Designing a nanobody against bacterial acylphosphatase

The target is a bacterial acylphosphatase: MPTIATRRYLISGMVQGVGFRWFTQAEGNRLGVSGWVRNLPSGQVEAVARGTASQLDAFESMLRQGPDGAFVTDLHFSENSDDLTGLTSFEIRS

The starting nanobody, numbered sequentially like the target: EVQLVESGGGLVQPGGSLRLSCAASGVTGSVLAMGWFRQAPGKGREFVATHIIKNGIKRTNYADSVKGRFTISRDNAGNSVYLQMNSLRAEDTAVYYCLFVIRDRRSGGRPVMYWGQGTQVTVSS

The predicted pose of the binder on its target:
């Protein structure tokens, strides 16, 4: 039986203003991962994502690649206990 | 150790021009990206222009707010990046930071971002 998890990602690099949030939303929806993504004042991108381990591993792989205009230098994640049960899609937040 | 030195900032009237320079020293690996970010008082750091080498493909990107007015260029021999800023507006006032992404052998081959100390650009009538 697949286990559902929630992970919080912090993505560093040349990742803001380069279509990263749109890319993240599109990949989340394509992979069946729910959650959200936003820009941080630090210059990082933050994403919180809920799905199976397999879905989240695929999602993480796409985040590390990023869109063509981005350059990801580091990605950290943690297991997250936040309840995202109400979300059925992947959103961009401010 | 990698060190970045920015120069070329200053006070200029609206419609004026400035050219920012940034030289990287101590580079012992490959430069994968270089560019410019800016931060206005009370705001987050904002992307301005970048030059990225990814999978052998060179790409240049600009923030929408500066397209047509700013031009990024580089001198690979000196590990230098430049920002030509034309038609300056009051909203361009900020501290401008240069950025290099370098793959250093000492980091185990991982890319590392290096930031300069910043140079102030003030556009005021």
């Amino acid at each position: 039986m697949p286990t559902i998890a929630t992970r919080r990602y912090l993505i560093s690099g040349m990742v803001q203003g380069v279509g990263f949030r749109w890319f993240t939303q599109a990949e989340g929806n394509r992979l069946g991962v729910s959650g959200w993504v936003r820009n941080l004042p630090s210059g990082q991108v933050e994403a919180v994502a809920r799905g199976t381990a397999s879905q989240l591993d695929a999602f993480e792989s796409m985040l590390r690649q990023g869109p063509d205009g981005a350059f990801v230098t580091d990605l950290h994640f943690s297991e997250n206990s936040d309840d995202l049960t109400g979300l059925t899609s992947f959103e961009i937040r401010s | 150790e990698v060190q970045l030195v920015e120069s070329g900032g200053g006070l200029v009237q609206p419609g004026g021009s400035l050219r920012l320079s940034c030289a990287a020293s101590g580079v012992t690996g490959s430069v994968l990206a270089m560019g410019w970010f800016r931060q206005a008082p009370g705001k987050g750091r904002e992307f301005v222009a970048t030059h990225i080498i990814k999978n052998g493909i060179k790409r240049t990107n600009y923030a929408d707010s500066v397209k047509g007015r700013f031009t990024i260029s580089r001198d690979n021999a000196g590990n230098s990046v430049y920002l030509q800023m034309n038609s300056l507006r009051a909203e361009d006032t900020a501290v401008y930071y240069c950025l290099f992404v370098i793959r250093d052998r000492r980091s185990g081959g991982r890319p590392v971002m290096y930031w300069g100390q910043g140079t102030q650009v003030t556009v005021s009538s």

All structures and binding outcomes here are computed predictions, and none has been tested by experiment.

Is Arg106Leu favourable or unfavourable for predicted binding? Neither; it looks neutral against the template, the best design so far, which for now is the starting nanobody. Neither arginine nor leucine at this CDR3 position holds a steady contact with the target, which probably explains why trading a charge for a hydrophobic group matters so little. The template keeps Arg106.

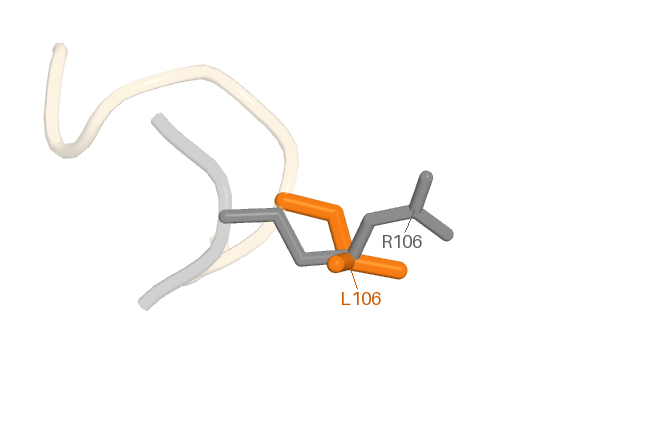
Arg106Leu, with no target residue near enough to draw; close-ups show old side chains in gray, new ones in orange and target residues in blue. Each close-up shows one of several predicted models, with close polar atoms joined by dashes; the description keeps to bonds found in a majority of the models.

Do Leu99Ile and Val101Thr together compromise recognition of the target? Yes, predicted recognition is compromised. In the template's CDR3, Leu99 rests against the target's Met14 and Val101 against its Phe71, while the mutant finds no reliable binding position. Isoleucine branches closer to the backbone, and threonine puts a hydroxyl beside an aromatic ring. Either could disturb this hydrophobic fit, and both are dropped.

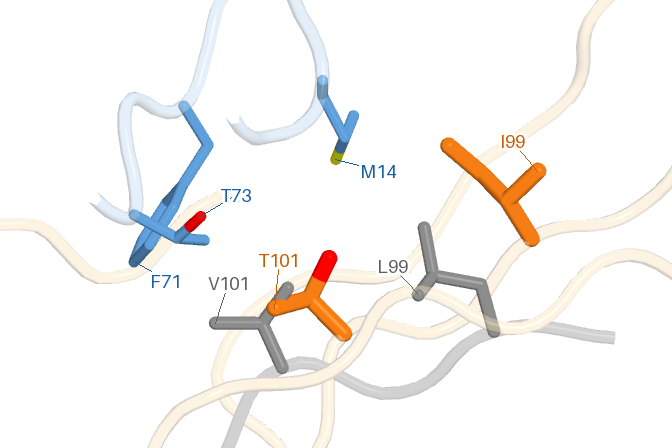
Leu99Ile and Val101Thr beside the target's Met14, Phe71 and Thr73.

What is the call on Arg110Glu: keep, cut or indifferent? Indifferent; predicted binding is flat. Arg110 in CDR3 only grazes the target's Asp74, and glutamate makes no lasting contact. Reversing the charge should hurt if the pairing with aspartate were important, so it probably contributes little. The template is unchanged.

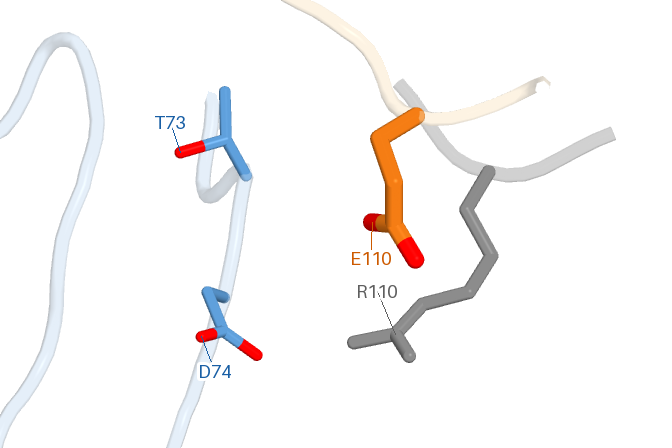
Arg110Glu near the target's Thr73 and Asp74.

Is Leu32Phe with Thr50Lys an upgrade over the template? No, it is a predicted downgrade. Leu32 in CDR1 lies against the target's Phe71 and Thr50 in CDR2 against its Met14, but the mutant cannot be placed with confidence. Both replacements are larger, and lysine brings a charge to a nonpolar contact. Crowding or charge burial may be responsible, and neither mutation is kept.

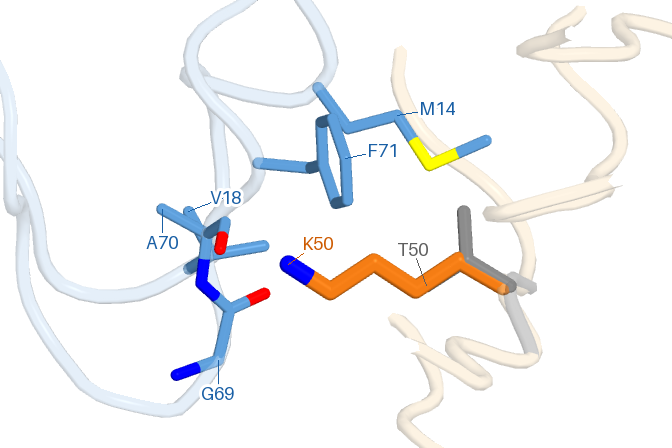
Thr50Lys, laid onto the template's pose, with the target's Met14, Val18 and Phe71.

Is the pair Ala33Met and Arg110His favourable or unfavourable? Unfavourable for predicted binding. In the template, Ala33 in CDR1 just brushes the target's Met14, and Arg110 its Asp74; the mutant has no dependable pose. Since position 110 has already tolerated glutamate, suspicion falls on a methionine too long for the space by Met14, though it is not tested alone. Both are discarded.

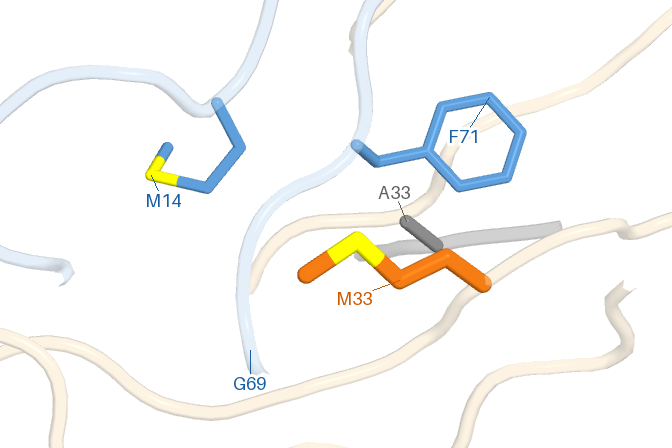
Ala33Met with the target's Met14, Gly69 and Phe71.

Do Leu99Met and Met113Tyr compromise recognition? Yes, modelled recognition suffers. These CDR3 residues normally cover neighbours on a target strand, with Leu99 on Met14 and Met113 on Gly13. After the mutations, no convincing complex forms in the prediction. Glycine lets a side chain approach the backbone closely, but a rigid tyrosine ring may not fit, and methionine may fill leucine's place poorly. The template stands.

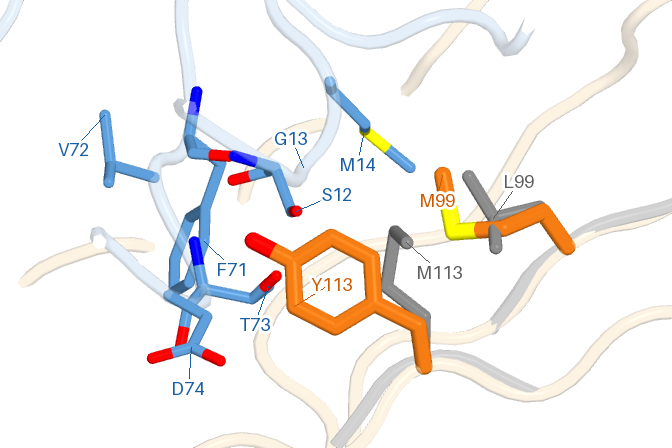
Leu99Met and Met113Tyr, laid onto the template's pose, near the target's Gly13, Met14 and Phe71.

Keep, cut or indifferent for Ile52Val with Arg59Leu? Keep; predicted binding improves. Both sit in CDR2. The shorter Val52 preserves isoleucine's contact with the target's Phe71, while Leu59 gives up arginine's salt bridge to the target's Asp68 and only skims that residue. The contacts do not explain the gain, although they suggest that the salt bridge is dispensable. Both mutations enter the template.

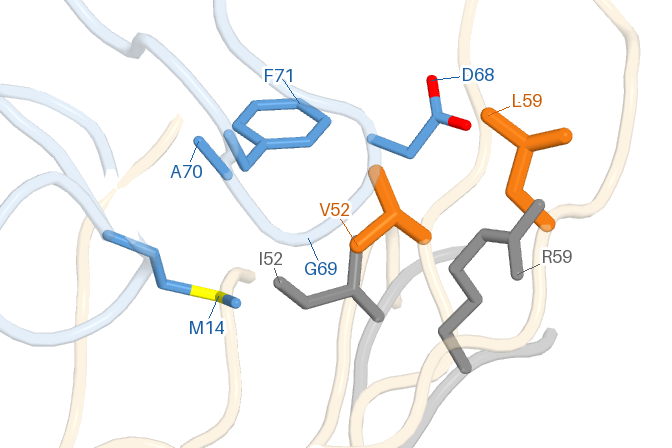
Ile52Val and Arg59Leu with the target's Met14, Asp68, Gly69 and Phe71.

Is Lys54His an upgrade over this template? No, it is a large downgrade in predicted binding. Lys54 in CDR2 hydrogen-bonds to the target's backbone at Gln65, Pro67 and Ala70, where a helix gives way to a loop. With histidine, the nanobody has no well-defined pose. Lysine's long reach and charged tip suit a cluster of backbone carbonyls, which a shorter, mostly neutral ring probably cannot satisfy. Lys54 stays.

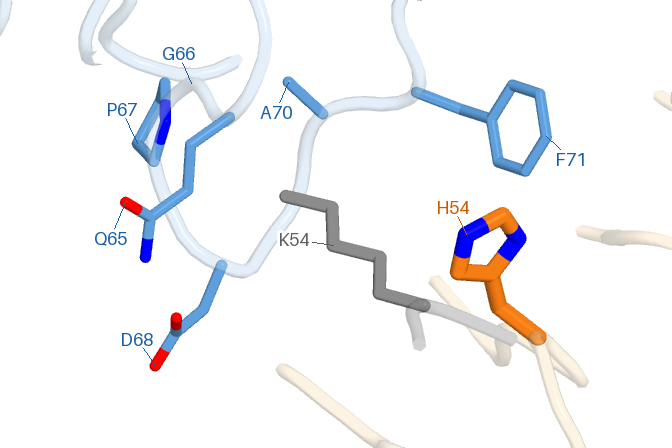
Lys54His, laid onto the template's pose, beside the target's Gln65, Pro67 and Ala70.

Are Leu59Lys and Met113Leu favourable or unfavourable together? Neither; the prediction looks neutral. Lys59 meets the target's Asp68 as lightly as leucine does, so restoring a positive charge brings no salt bridge. Leu113 still covers the target's Gly13 but loses methionine's contact with Met14. The two effects could be small or could cancel, and the template stays as it is.

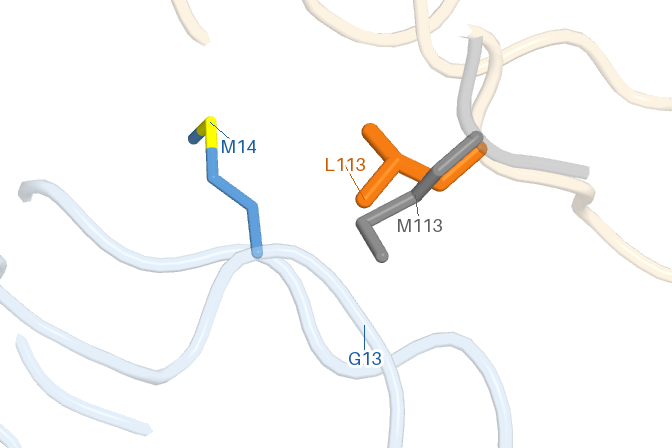
Met113Leu next to the target's Gly13 and Met14.

Do Met34Phe and Thr50Ser compromise recognition of the target? No, predicted recognition improves. Met34 in CDR1 has no stable contact, whereas Phe34 lightly touches the target's Met14, and Ser50 packs there as threonine did. Elsewhere, the binder's Val52 reaches Met14, its framework Phe37 meets the target's Gln16, and its Arg45 forms a backbone-to-backbone hydrogen bond with the target's Pro41. The binder's Ala33 eases off Phe71. The nanobody seems to settle differently, perhaps helped by the smaller serine, but the credit belongs to the pair. Both join the template.

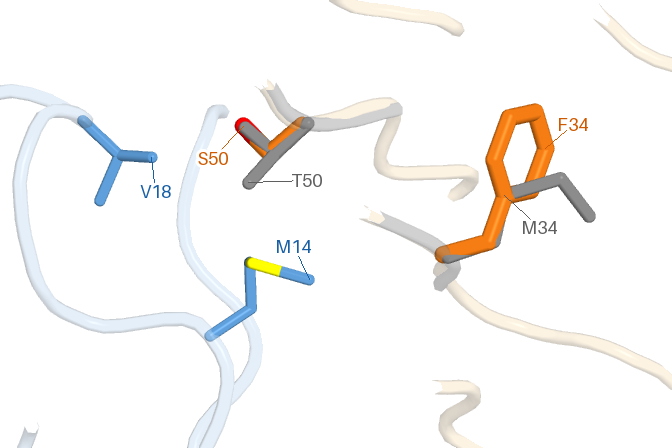
Met34Phe and Thr50Ser, with the old binder laid onto the new pose, near the target's Met14 and Val18.

What is the call on Ala33Val with Met113Ser? Cut; predicted binding worsens sharply. Val33 presses on the target's Met14 and Phe71, which alanine only grazes, and Ser113 exchanges methionine's packing on Gly13 for a hydrogen bond to Thr73. Meanwhile the binder's Phe37 shifts from Gln16 to Met14, and its Val52 loses Met14 and Gly69. The new contacts apparently fail to make up for the disturbed packing and the lost hydrophobic side chain at 113.

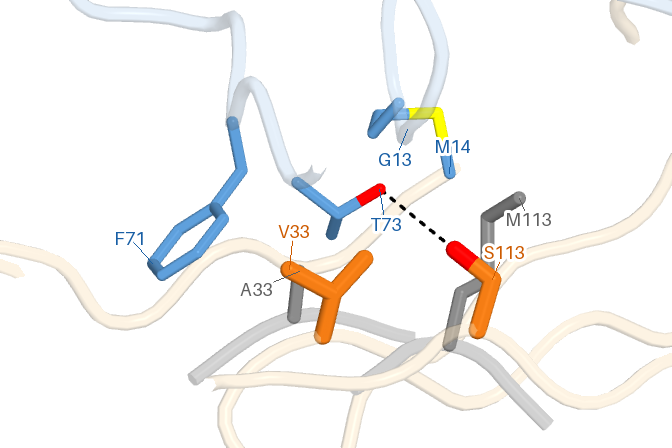
Ala33Val and Met113Ser with the target's Gly13, Met14, Phe71 and Thr73.

Is Ser50Glu with Val52Ala an upgrade? No, it is a steep predicted downgrade. The template's Ser50 sits on the target's Met14, and Val52 spans Met14, Gly69 and Phe71. The mutant settles into no trustworthy position. Glutamate may bury a charge against methionine, and alanine may leave a gap in the hydrophobic centre. Neither is carried forward.

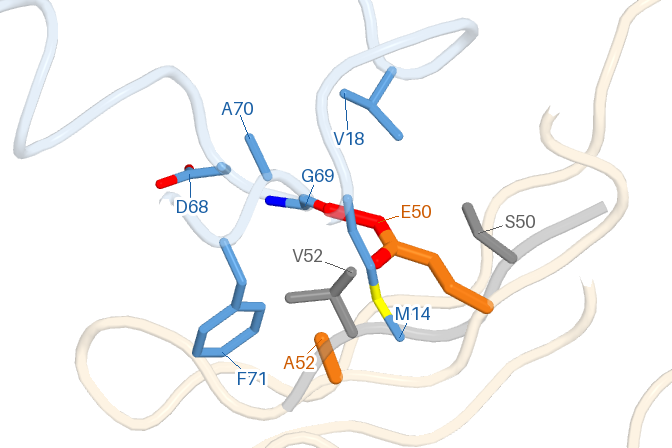
Ser50Glu and Val52Ala among the target's Met14, Asp68, Gly69 and Phe71.

Is Val52Tyr favourable or unfavourable for binding? Strongly unfavourable, by prediction. Valine nestles among the target's Met14, Gly69 and Phe71, and with tyrosine the complex can no longer be modelled confidently. As the only mutation, it shows that this position is sensitive. A space that accepts isoleucine or valine is probably too tight for a phenol ring, so Val52 remains.

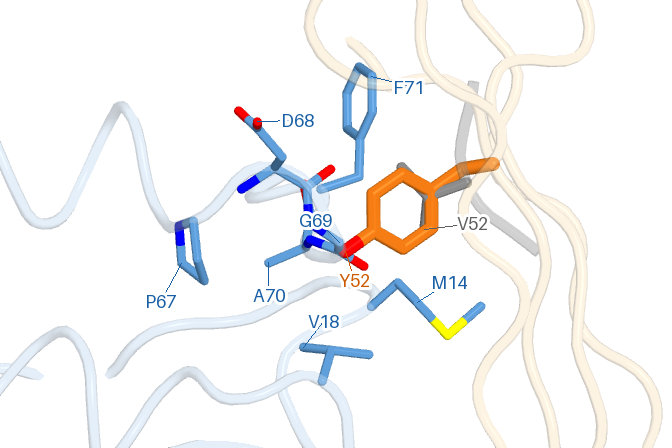
Val52Tyr, laid onto the template's pose, with the target's Met14, Gly69 and Phe71.

Do Leu32Ile and Lys54Gln compromise recognition? Yes, predicted recognition is badly compromised. The template has Leu32 on the target's Phe71 and Lys54 bonded to the backbone of Gln65, Pro67 and Ala70; the mutant's placement is uncertain. Glutamine can donate hydrogen bonds but lacks lysine's charge and reach. That echoes the histidine result, although the reshaped side chain at 32 may also contribute. Both are left out.

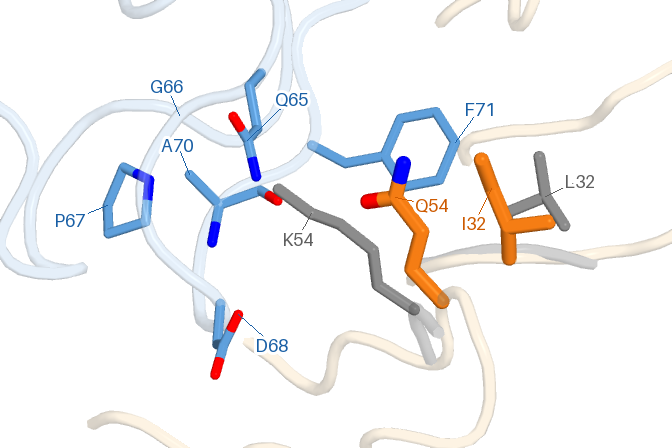
Leu32Ile and Lys54Gln, laid onto the template's pose, near the target's Gln65, Pro67, Ala70 and Phe71.

Keep, cut or indifferent for Ser50Met with Leu59Trp? Cut; computed binding is far worse. In the template, Ser50 contacts the target's Met14, and Leu59 now lies along its Asp68 and Gly69. The mutant yields no credible pose. Both replacements add considerable bulk, which may hold CDR2 away from the target despite their hydrophobic character.

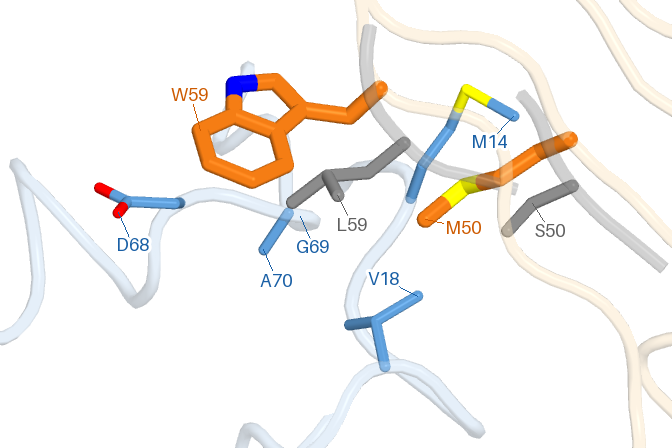
Ser50Met and Leu59Trp with the target's Met14, Val18, Asp68 and Gly69.

Is Met113Leu on its own an upgrade over the template? Yes, it is a predicted upgrade. Methionine here packs against the target's Gly13, while leucine covers both Gly13 and Thr73. Its branched end seems to fit these strand residues better. The same mutation was part of a neutral pair earlier, so either Leu59Lys masked the benefit or it depends on the mutations adopted since. Leu113 enters the template.

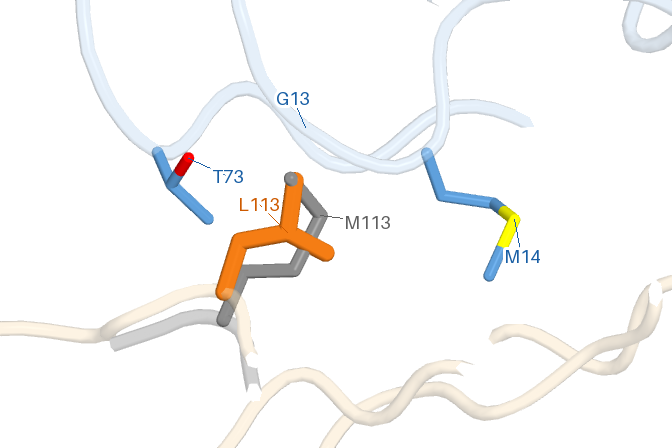
Met113Leu with the target's Gly13, Met14 and Thr73.

Are Ser50Thr and Leu59Ile favourable or unfavourable? Strongly unfavourable for predicted binding. Thr50 still meets the target's Met14, but Ile59 holds only Asp68, losing leucine's contact with Gly69. The binder's Ala33 returns to Phe71, while its Arg45 loses the hydrogen bond to Pro41, Phe47 leaves Gln16, and Val52 leaves Met14. This partly reverses the changes that accompanied Ser50, hinting that threonine's extra methyl alters the seating, though isoleucine may share the blame. Neither is kept.

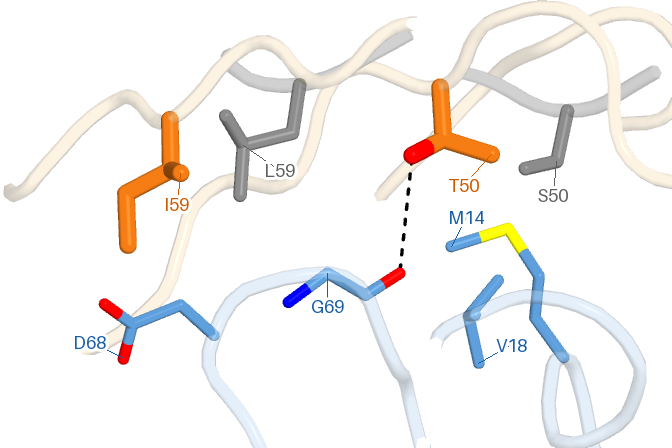
Ser50Thr and Leu59Ile beside the target's Met14, Val18, Asp68 and Gly69.

The best design overall carries Met34Phe, Thr50Ser, Ile52Val, Arg59Leu and Met113Leu. Its predicted binding is far better than the starting nanobody's, and its interface is modelled with moderate confidence.

Its sequence is: EVQLVESGGGLVQPGGSLRLSCAASGVTGSVLAFGWFRQAPGKGREFVASHVIKNGIKLTNYADSVKGRFTISRDNAGNSVYLQMNSLRAEDTAVYYCLFVIRDRRSGGRPVLYWGQGTQVTVSS

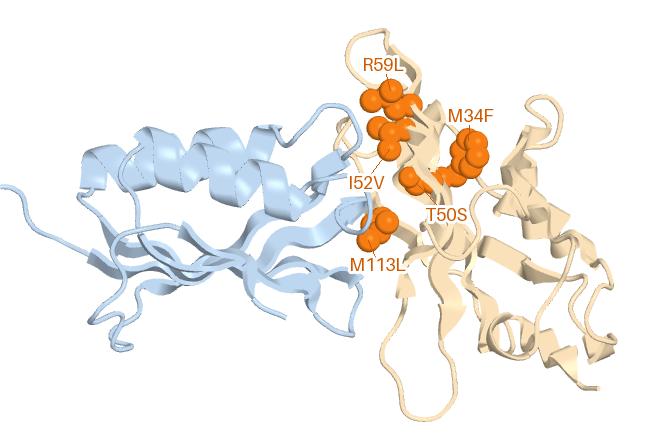
The final complex, with the target pale blue, the binder pale orange and side chains that differ from the start as orange spheres.

What does this target want from a binder? The predictions favour closely fitted, modestly sized side chains around its Met14 and Phe71. The binder's Leu32, Val101 and Pro111 cover Phe71, Ser50 and Leu99 meet Met14, and Val52 bridges the two. They also favour lysine at 54 for the target's backbone at Gln65, Pro67 and Ala70, leucine at 59 along Asp68 and Gly69, and leucine at 113 over Gly13 and Thr73. The binder's framework extends the interface, with Phe37 and Phe47 at the target's Gln16, Asn61 at Val18, and the Arg45 backbone at Pro41.

The predictions argue most directly against tyrosine at 52 and histidine at 54. With less certainty, because those mutations came in pairs, they disfavour enlarging Ala33, putting bulk or charge at 50, and using serine or tyrosine at 113. A salt bridge to the target's Asp68 appears unnecessary, and the binder's positions 106 and 110 seem to offer little.